# Nanobody mutants against polyhydroxyalkanoic acid synthase

The target is polyhydroxyalkanoic acid synthase from Pseudomonadota, possibly a single domain of it.

Target sequence: MSNFVIHREHGISKAQAFEITEDWIVSAEKDYKMHCDVVRSDEQIRVNFSRAGVTGTLTVDDKVFDMQAKLGFLFKSFLPLIEKTVNQNLDNALQAVKDR

Starting nanobody, numbered sequentially along the chain: DVQLQASGGGSVQAGGSLRLSCVASQNISSFLIIGWYRQVPGSQRERVALIVLGRIDYAGSVEGRFTISRDNAKNSIYLQMNNLKPEDSAVYYCRAISGSSYWGQGTQVTVSS

Folding the sequences together gives this model.
């Protein structure tokens, strides 16, 4: 299994960060058929996500997006592209919130 | 088990265009990685264009000339190839990765001077 980690200080409100996180949960389940176990509290959202070849955890609070994922062997050579894509999607989501 | 069928290859003069299609036997929306490779005899298959979690990635030799797209309703991906060059001559394969890796049968593209 190949690991990748994203740790991003977001600079937006907690409510906005949670909104982005909820949108991502919907997309992960609908578009990528991931199973998501979600624990919500006033202070954070924690998502354990999984499907064949992918497992991981996303934790979002008032300051950071923190993701740790393990990818199966078939994804190893794609790790740089996957990491770049996830970072770009986060950049776009944060910029969209800031532009409102 | 997923079956992929590539089509649209053929012969064209340099500067011409072709459009490749790849049809999957199952819904393609859940594939994390899908796209096109090509192979000339005696070489390994090389990446041409991939969609990786929605991000499009092109090999440098085709960027600006080739466009990958997908149509989830038709379970299809496409490769529009413009301004074709003799060095683009190869067998083109589609590939999809979910829990396993699946390859289509190849389609021959031949570009003459």
């Amino acid at each position: 299994m190949s690991n990748f980690v994203i740790h991003r200080e977001h600079g937006i409100s907690k409510a906005q960060a949670f909104e982005i996180t909820e949108d991502w949960i919907v997309s992960a389940e609908k578009d990528y058929k991931m199973h998501c176990d979600v624990v919500r509290s006033d202070e954070q959202i924690r998502v354990n996500f999984s499907r064949a070849g992918v497992t991981g955890t996303l934790t979002v609070d008032d300051k950071v997006f923190d993701m740790q994922a393990k990818l199966g062997f078939l994804f190893k050579s794609f790790l740089p592209l996957i990491e770049k894509t996830v970072n770009q999607n986060l950049d776009n989501a944060l910029q969209a919130v800031k532009d409102r | 088990d997923v079956q992929l069928q590539a089509s649209g290859g053929g012969s064209v003069q340099a500067g011409g265009s072709l459009r490749l299609s790849c049809v999957a036997s199952q819904n393609i929306s859940s594939f994390l990685i899908i796209g096109w490779y090509r192979q000339v005899p005696g070489s390994q298959r090389e990446r041409v264009a991939l969609i990786v979690l929605g991000r499009i990635d092109y090999a440098g030799s085709v960027e600006g000339r080739f466009t990958i797209s997908r149509d989830n309703a038709k379970n299809s991906i496409y490769l529009q190839m413009n301004n074709l060059k003799p060095e683009d001559s190869a067998v083109y394969y589609c590939r999809a990765i979910s829990g396993s890796s699946y390859w289509g049968q190849g389609t021959q593209v031949t570009v003459s001077s």

All structures and effects on binding described here come from computational prediction, and none has been measured in a laboratory.

## L53Y and R55T

The first mutant carries L53Y and R55T, both in CDR2 of the binder. L53 rests against target Y32 and T85, while R55 lies along T85 and hydrogen-bonds to Q88. The modelled interaction gets weaker, and the starting design remains the parent sequence.

The nanobody adopts a different pose, with Y53 against target F18, E22, R40 and I45 and hydrogen-bonded to E22 and R40. T55 finds no consistent partner. A bulkier ring at 53, the loss of arginine's reach at 55, or both may disfavor the original site.

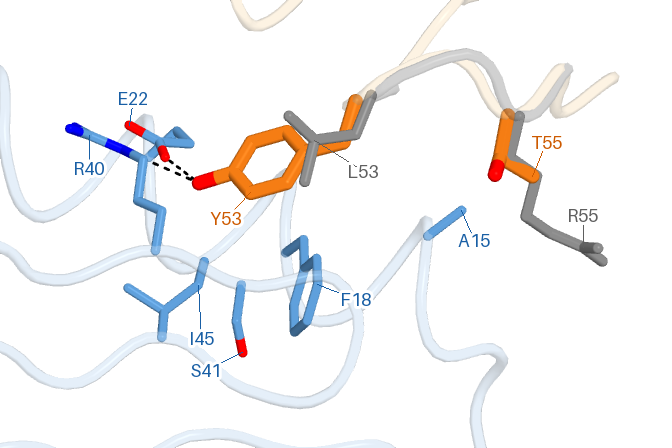
L53Y and R55T near target F18, E22, R40 and I45, with the old binder laid onto the new pose, old side chains in gray, new ones in orange and target residues in blue. In every panel, a dashed line is a polar contact in that particular model; a bond that most other predictions lack is treated as absent in the text.

## S30R

S30R alters a CDR1 serine that touches target K33 and forms a backbone hydrogen bond to R51. The modelled interaction is essentially unchanged, so the parent sequence is kept.

R30 retains the bond to R51 but leaves K33, and binder L53 loses contact with target Y32. A backbone bond needs no particular side chain, which may explain the tolerance.

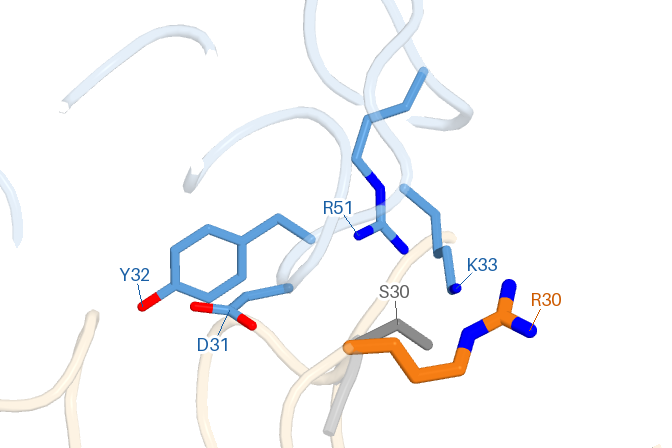
S30R with target D31, Y32, K33 and R51.

## S29G

Binder S29, in CDR1, only grazes target D31 and Y32. With S29G, the modelled interaction holds steady, and the mutation is not adopted.

G29 is just as peripheral, although binder R55 gains a contact with target N89. The serine side chain apparently contributes little.

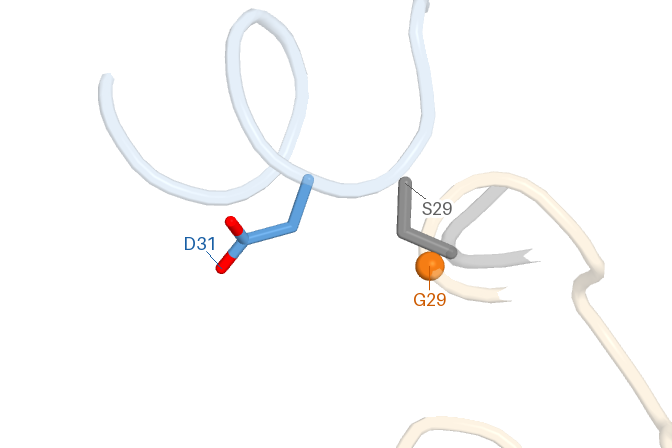
S29G beside target D31.

## S30L

S30L places a hydrophobic side chain at the binder position that meets target K33 and R51. No appreciable change in the modelled interaction follows, and serine stays.

L30 preserves both contacts, while binder L53 again loses target Y32. That leucine and arginine both serve about as well as serine suggests that the backbone matters most here.

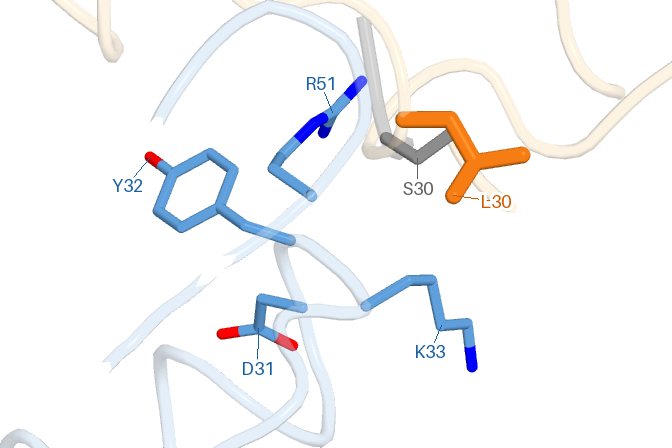
S30L with target D31, Y32, K33 and R51.

## L53S and S100G

This mutant combines L53S, at the CDR2 leucine lying against target Y32 and T85, with S100G, at a CDR3 serine that brushes target L74. The modelled interaction becomes much weaker, and neither mutation is kept.

The nanobody cannot be placed reliably on the target. Loss of leucine's hydrophobic surface is a plausible cause, but glycine may also loosen CDR3, and the two effects are not separated.

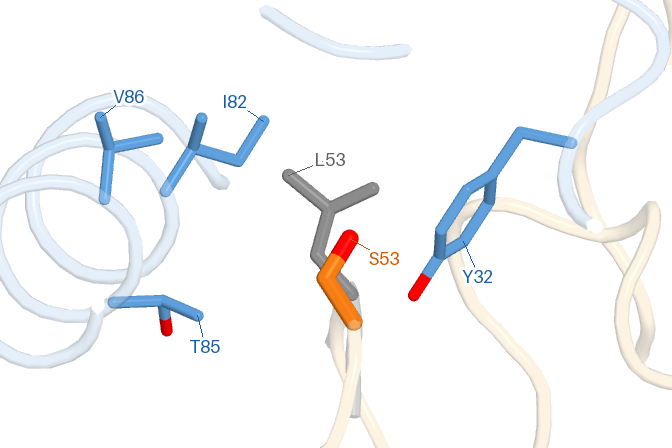
L53S among target Y32, I82, T85 and V86.

## I33W

Binder I33, in CDR1, sits against the target's aromatic pair F75 and F78. I33W weakens the modelled interaction sharply, and the parent sequence stands.

The prediction yields no dependable pose. Tryptophan's rigid double ring is probably too large for the space beside the two phenylalanines, so added hydrophobic bulk does not improve the fit.

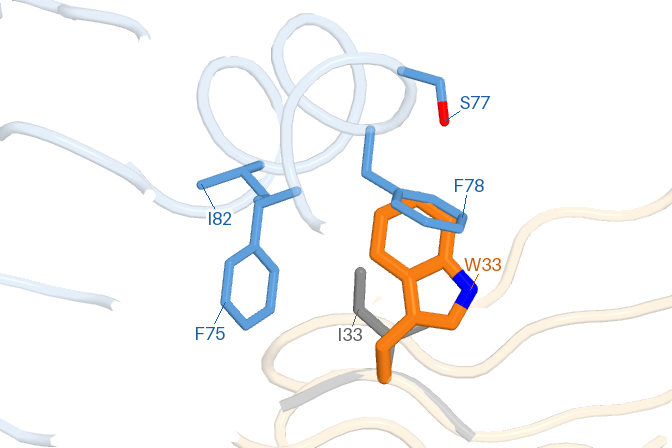
I33W near target F75, S77, F78 and I82, with the mutant laid onto the earlier design's pose.

## L50S and R55L

L50S replaces a CDR2 leucine that contacts target F78, and R55L replaces the arginine that meets target T85 and Q88. Together they give a weaker modelled interaction and are set aside.

The pose shifts, leaving S50 at the edge of target L81 and L55 against V86 and N89. Binder D57 forms a salt bridge with target K84, but binder R47, now touching L81, brings a like charge close to that lysine. Binder S30, L32 and S101 lose target K33, Y32 and L74, respectively. Less hydrophobic cover for F78 and the missing hydrogen bond at 55 could each contribute.

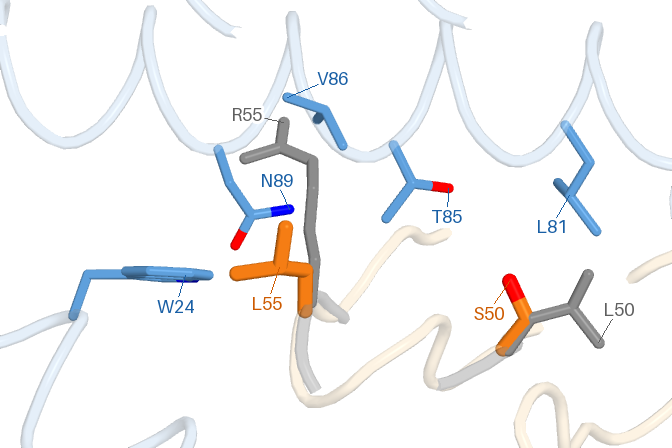
R55L and L50S near target L81, T85, V86 and N89, with the old binder laid onto the new pose.

## G99H

G99H adds a side chain in CDR3, where the glycine makes only glancing contact with target R51, A52 and L74. The modelled interaction stays about the same, and glycine is retained.

H99 settles against target A52. There seems to be room for the ring, but meeting one small side chain probably buries too little surface to matter.

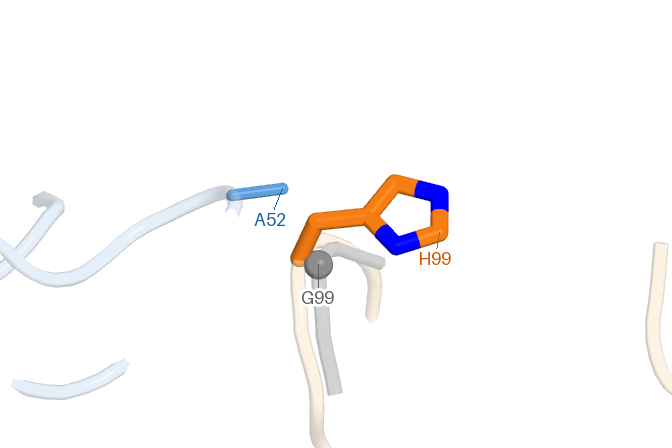
G99H beside target A52.

## V52L

Binder V52, in CDR2, contacts target L81 and I82 and forms a backbone hydrogen bond to T85. V52L makes the modelled interaction stronger, and this mutant becomes the parent sequence.

L52 lies against L81, I82 and T85, without the backbone bond. Elsewhere, binder S30 gains target Y32, and the backbone of binder L53 hydrogen-bonds to target N89. In this background, the longer aliphatic side chain may fit the hydrophobic helix face better, though the neighboring adjustments could share in the gain.

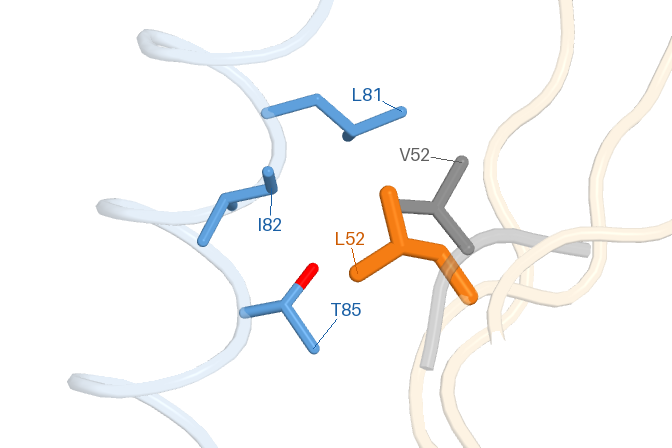
V52L against target L81, I82 and T85.

## D57Y

D57Y replaces a CDR2 aspartate whose charged side chain lies against hydrophobic target L81. The modelled interaction strengthens, so Y57 joins L52 in the parent sequence.

The tyrosine covers L81 and K84 and hydrogen-bonds to T85. Binder framework residue R47 now touches target F78 and hydrogen-bonds to both the side chain and backbone of S77, while binder L53 loses its bond to N89. Tyrosine likely suits this site because its ring can cover leucine and the aliphatic stem of lysine while its hydroxyl reaches a polar partner.

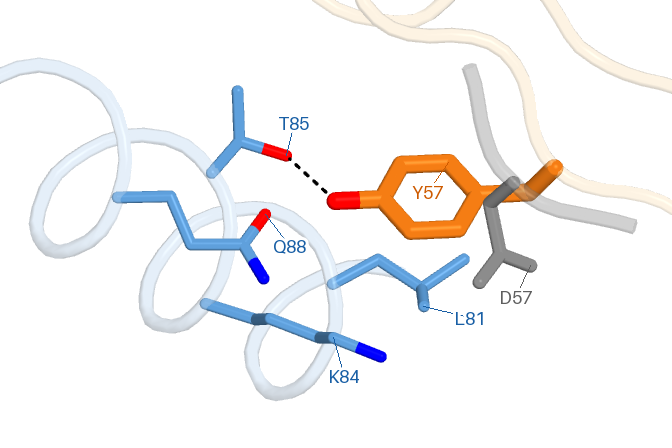
D57Y with target L81, K84, T85 and Q88.

## I33L and I97T

Binder I33 in CDR1 and I97 in CDR3 each contact both target F75 and F78. The mutant with I33L and I97T has a far weaker modelled interaction and is discarded.

L33 reaches only F78, and T97 only F75. Binder L52 also loses F78, and R47 loses its bonds to S77. New contacts from binder L53 to T85 and R95 to F78 do not compensate. The aromatic pair appears sensitive to the shape or polarity of its partners, although the loss cannot be assigned to either mutation alone.

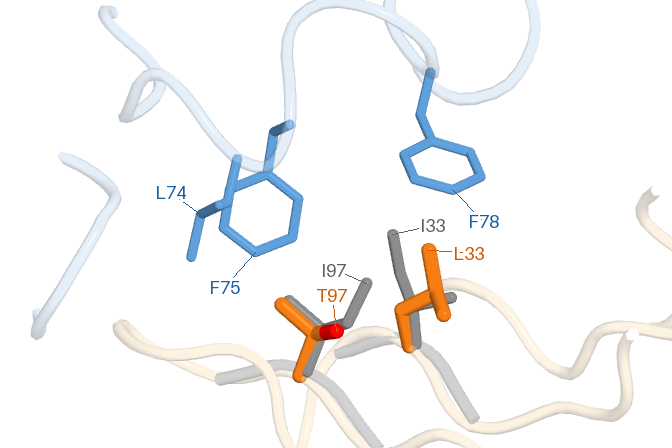
I97T and I33L with target L74, F75 and F78.

## L52H and I97L

In the parent sequence, binder L52 touches target F78, L81, I82 and T85, and I97 touches F75 and F78. Introducing L52H and I97L causes a large weakening of the modelled interaction, and both are dropped.

No trustworthy pose emerges. A polar imidazole may be poorly accommodated on the hydrophobic helix face, and leucine's different branching may disturb the fit at 97.

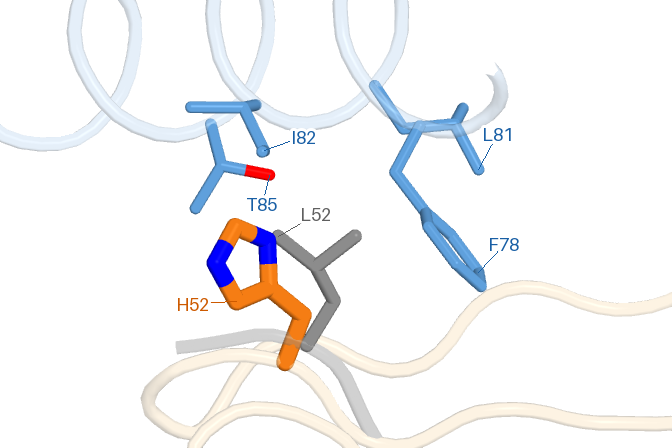
L52H near target F78, L81, I82 and T85, with the mutant laid onto the earlier design's pose.

## G54V and S100R

G54V and S100R enlarge two binder residues that lightly touch target Y32 and L74, respectively. The modelled interaction is much weaker, leaving the parent sequence in place.

The complex has no well-defined pose, so contacts offer no explanation. Valine's branching could strain a CDR2 turn, or arginine could be unwelcome beside L74.

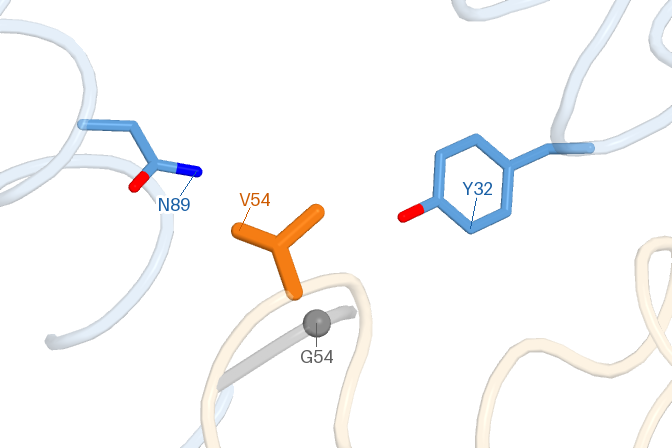
G54V near target Y32 and N89.

## L52V and G54N

L52V restores the original valine where binder leucine meets target F78, L81, I82 and T85, and G54N replaces the glycine at the margin of target Y32. The result is a stronger modelled interaction, and the new parent sequence carries V52, N54 and Y57.

V52 contacts only L81 and I82, while N54 hydrogen-bonds to target N89. Binder L53 gains T85, and Y57 adds a bond to the T85 backbone. Asparagine tolerates many of the turn conformations open to glycine and supplies a polar group, making it a plausible source of the gain. It is not tested alone, however, and the preferred residue at 52 may depend on its neighbors.

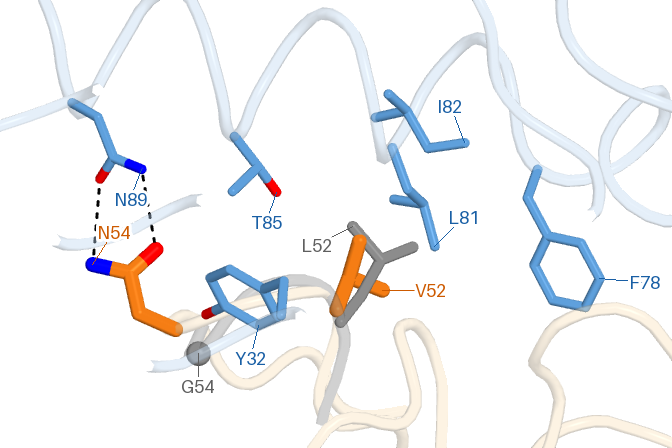
L52V and G54N with target Y32, F78, L81, I82, T85 and N89.

## R95F

R95F substitutes an aromatic ring for a CDR3 arginine that skims target F78. The strength of the modelled interaction is about the same, and R95 is kept.

F95 makes fuller contact with F78, but binder S101 loses target L74. These changes may offset each other, or F78 may already be adequately covered.

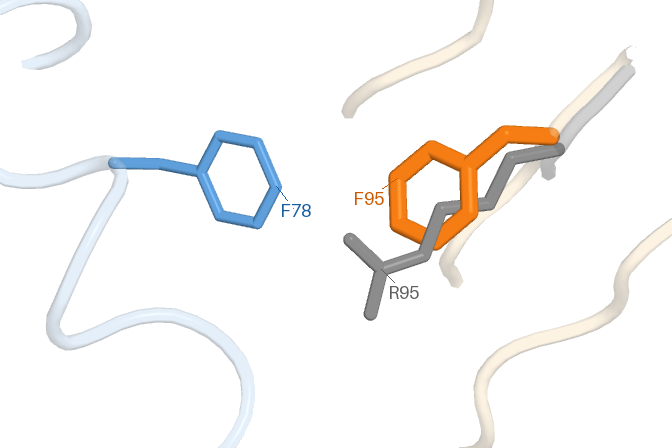
R95F beside target F78.

## R55D

Binder R55 now extends along target T85 and Q88 and hydrogen-bonds to N89. After R55D, the modelled interaction is markedly weaker, and the mutation is rejected.

D55 keeps only T85. Neighboring N54 switches its hydrogen bond from target N89 to Y32, and binder S30 loses Y32. The short carboxylate, which cannot donate hydrogen bonds, seems a poor match for Q88 and N89, and the mutant forfeits both bonds to N89.

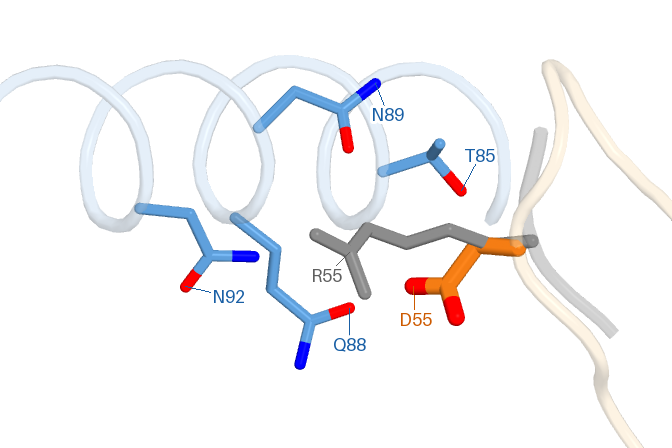
R55D with target T85, Q88, N89 and N92.

## R55H

R55H puts histidine at the same binder position, where arginine engages target T85, Q88 and N89. This leaves the modelled interaction at a similar strength, and the parent sequence is unchanged.

H55 lies against T85 and Q88 and hydrogen-bonds to both Q88 and N89. Since histidine is mostly uncharged at neutral pH, the position probably needs reach and a hydrogen-bond donor more than a positive charge.

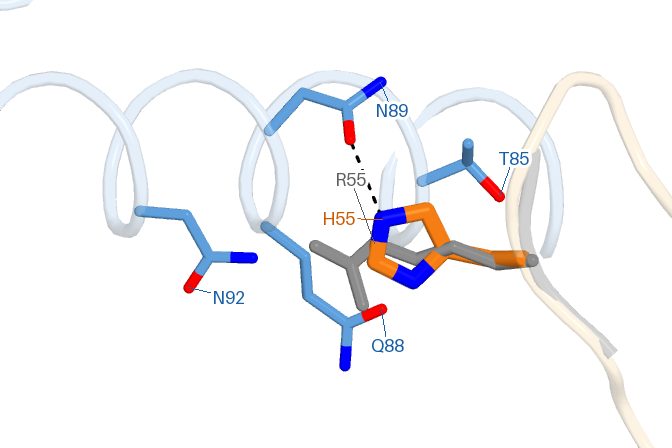
R55H with target T85, Q88, N89 and N92.

## S30A and I33V

S30A and I33V each trim a CDR1 side chain. Binder S30 touches target Y32 and K33 and bonds through its backbone to R51, while I33 meets F75 and F78. The modelled interaction weakens, and the pair is not carried forward.

Both new residues keep the same partners, so the contacts do not explain the loss. Given the earlier tolerance at 30, a looser fit of valine against the phenylalanines is the likelier cause, though it is not isolated.

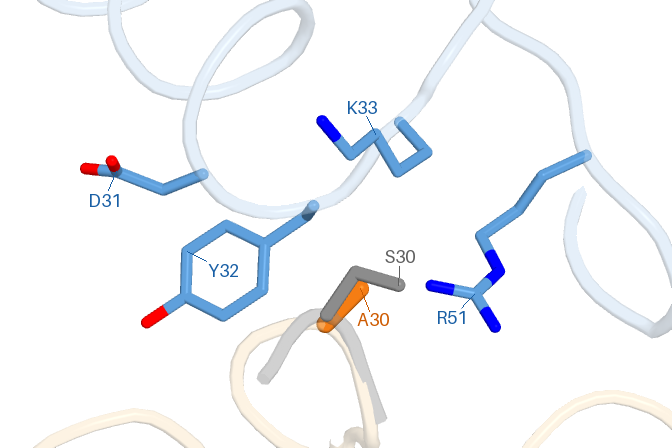
S30A with target D31, Y32, K33 and R51.

## Y57G and I97L

Y57G removes the binder ring that covers target L81 and K84 and hydrogen-bonds to T85, while I97L reshapes a partner of target F75 and F78. A much weaker modelled interaction results, and the parent sequence is retained.

G57 has no lasting contact with the target. L97 keeps both phenylalanines and adds L74, which binder S101 loses. Binder R55 gains a bond to Q88, and R95 gains contact with F78. Losing the tyrosine is the most evident explanation, but I97L appears in both this and another strongly weakened mutant and may contribute.

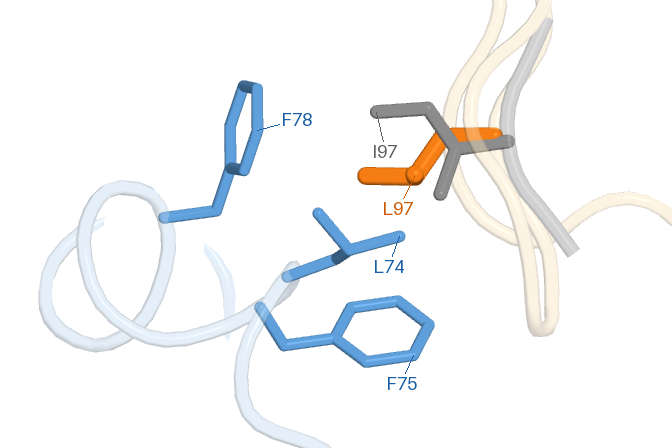
I97L with target L74, F75 and F78.

## The final design and what the target favors

The best design overall is the one produced by L52V and G54N. It differs from the start only by G54N and D57Y, and its modelled interaction is far stronger, with a confidently predicted interface.

Final sequence: DVQLQASGGGSVQAGGSLRLSCVASQNISSFLIIGWYRQVPGSQRERVALIVLNRIYYAGSVEGRFTISRDNAKNSIYLQMNNLKPEDSAVYYCRAISGSSYWGQGTQVTVSS

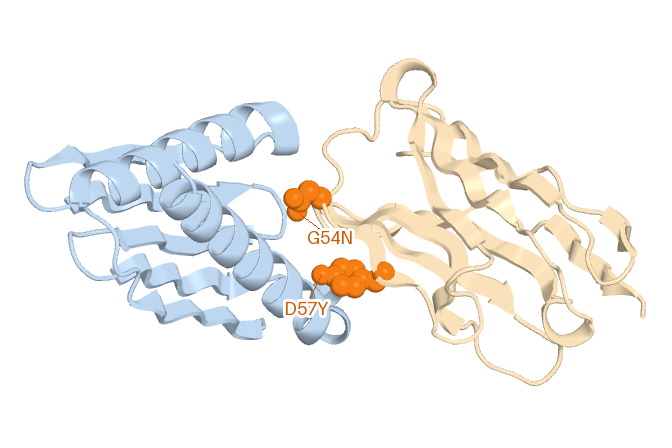
The whole final complex, with the target in pale blue, the binder in pale orange and the side chains that differ from the start as orange spheres.

The predictions favor close aliphatic packing on the target's hydrophobic patch of F75, F78, L81 and I82. Binder I33 and I97 meet both phenylalanines, L32 meets F75 and L50 meets F78. Valine or leucine at 52 covers L81 and I82, and L53 sits beside target Y32 and T85. Isoleucine is the safest choice at 33 and 97, since every mutant altering either is predicted to be weaker, although only I33W is tested alone.

Along the target helix from S77 to N89, the predictions favor side chains that also form hydrogen bonds. These are tyrosine at binder 57 for L81, K84 and T85, a donor such as arginine or histidine at 55 for Q88 and N89, and probably asparagine at 54 for N89. Framework R47 engages target S77, while binder S98 and the backbone at 30 bond to target R51. Binder positions 29, 30, 95 and 99 accept the single substitutions tried without predicted benefit.

The clearest things to avoid are tryptophan at binder 33 and aspartate at 55. Paired mutations also argue, less directly, against polar replacements at 50, 52, 53 and 97, valine at 54 and removal of the ring at 57.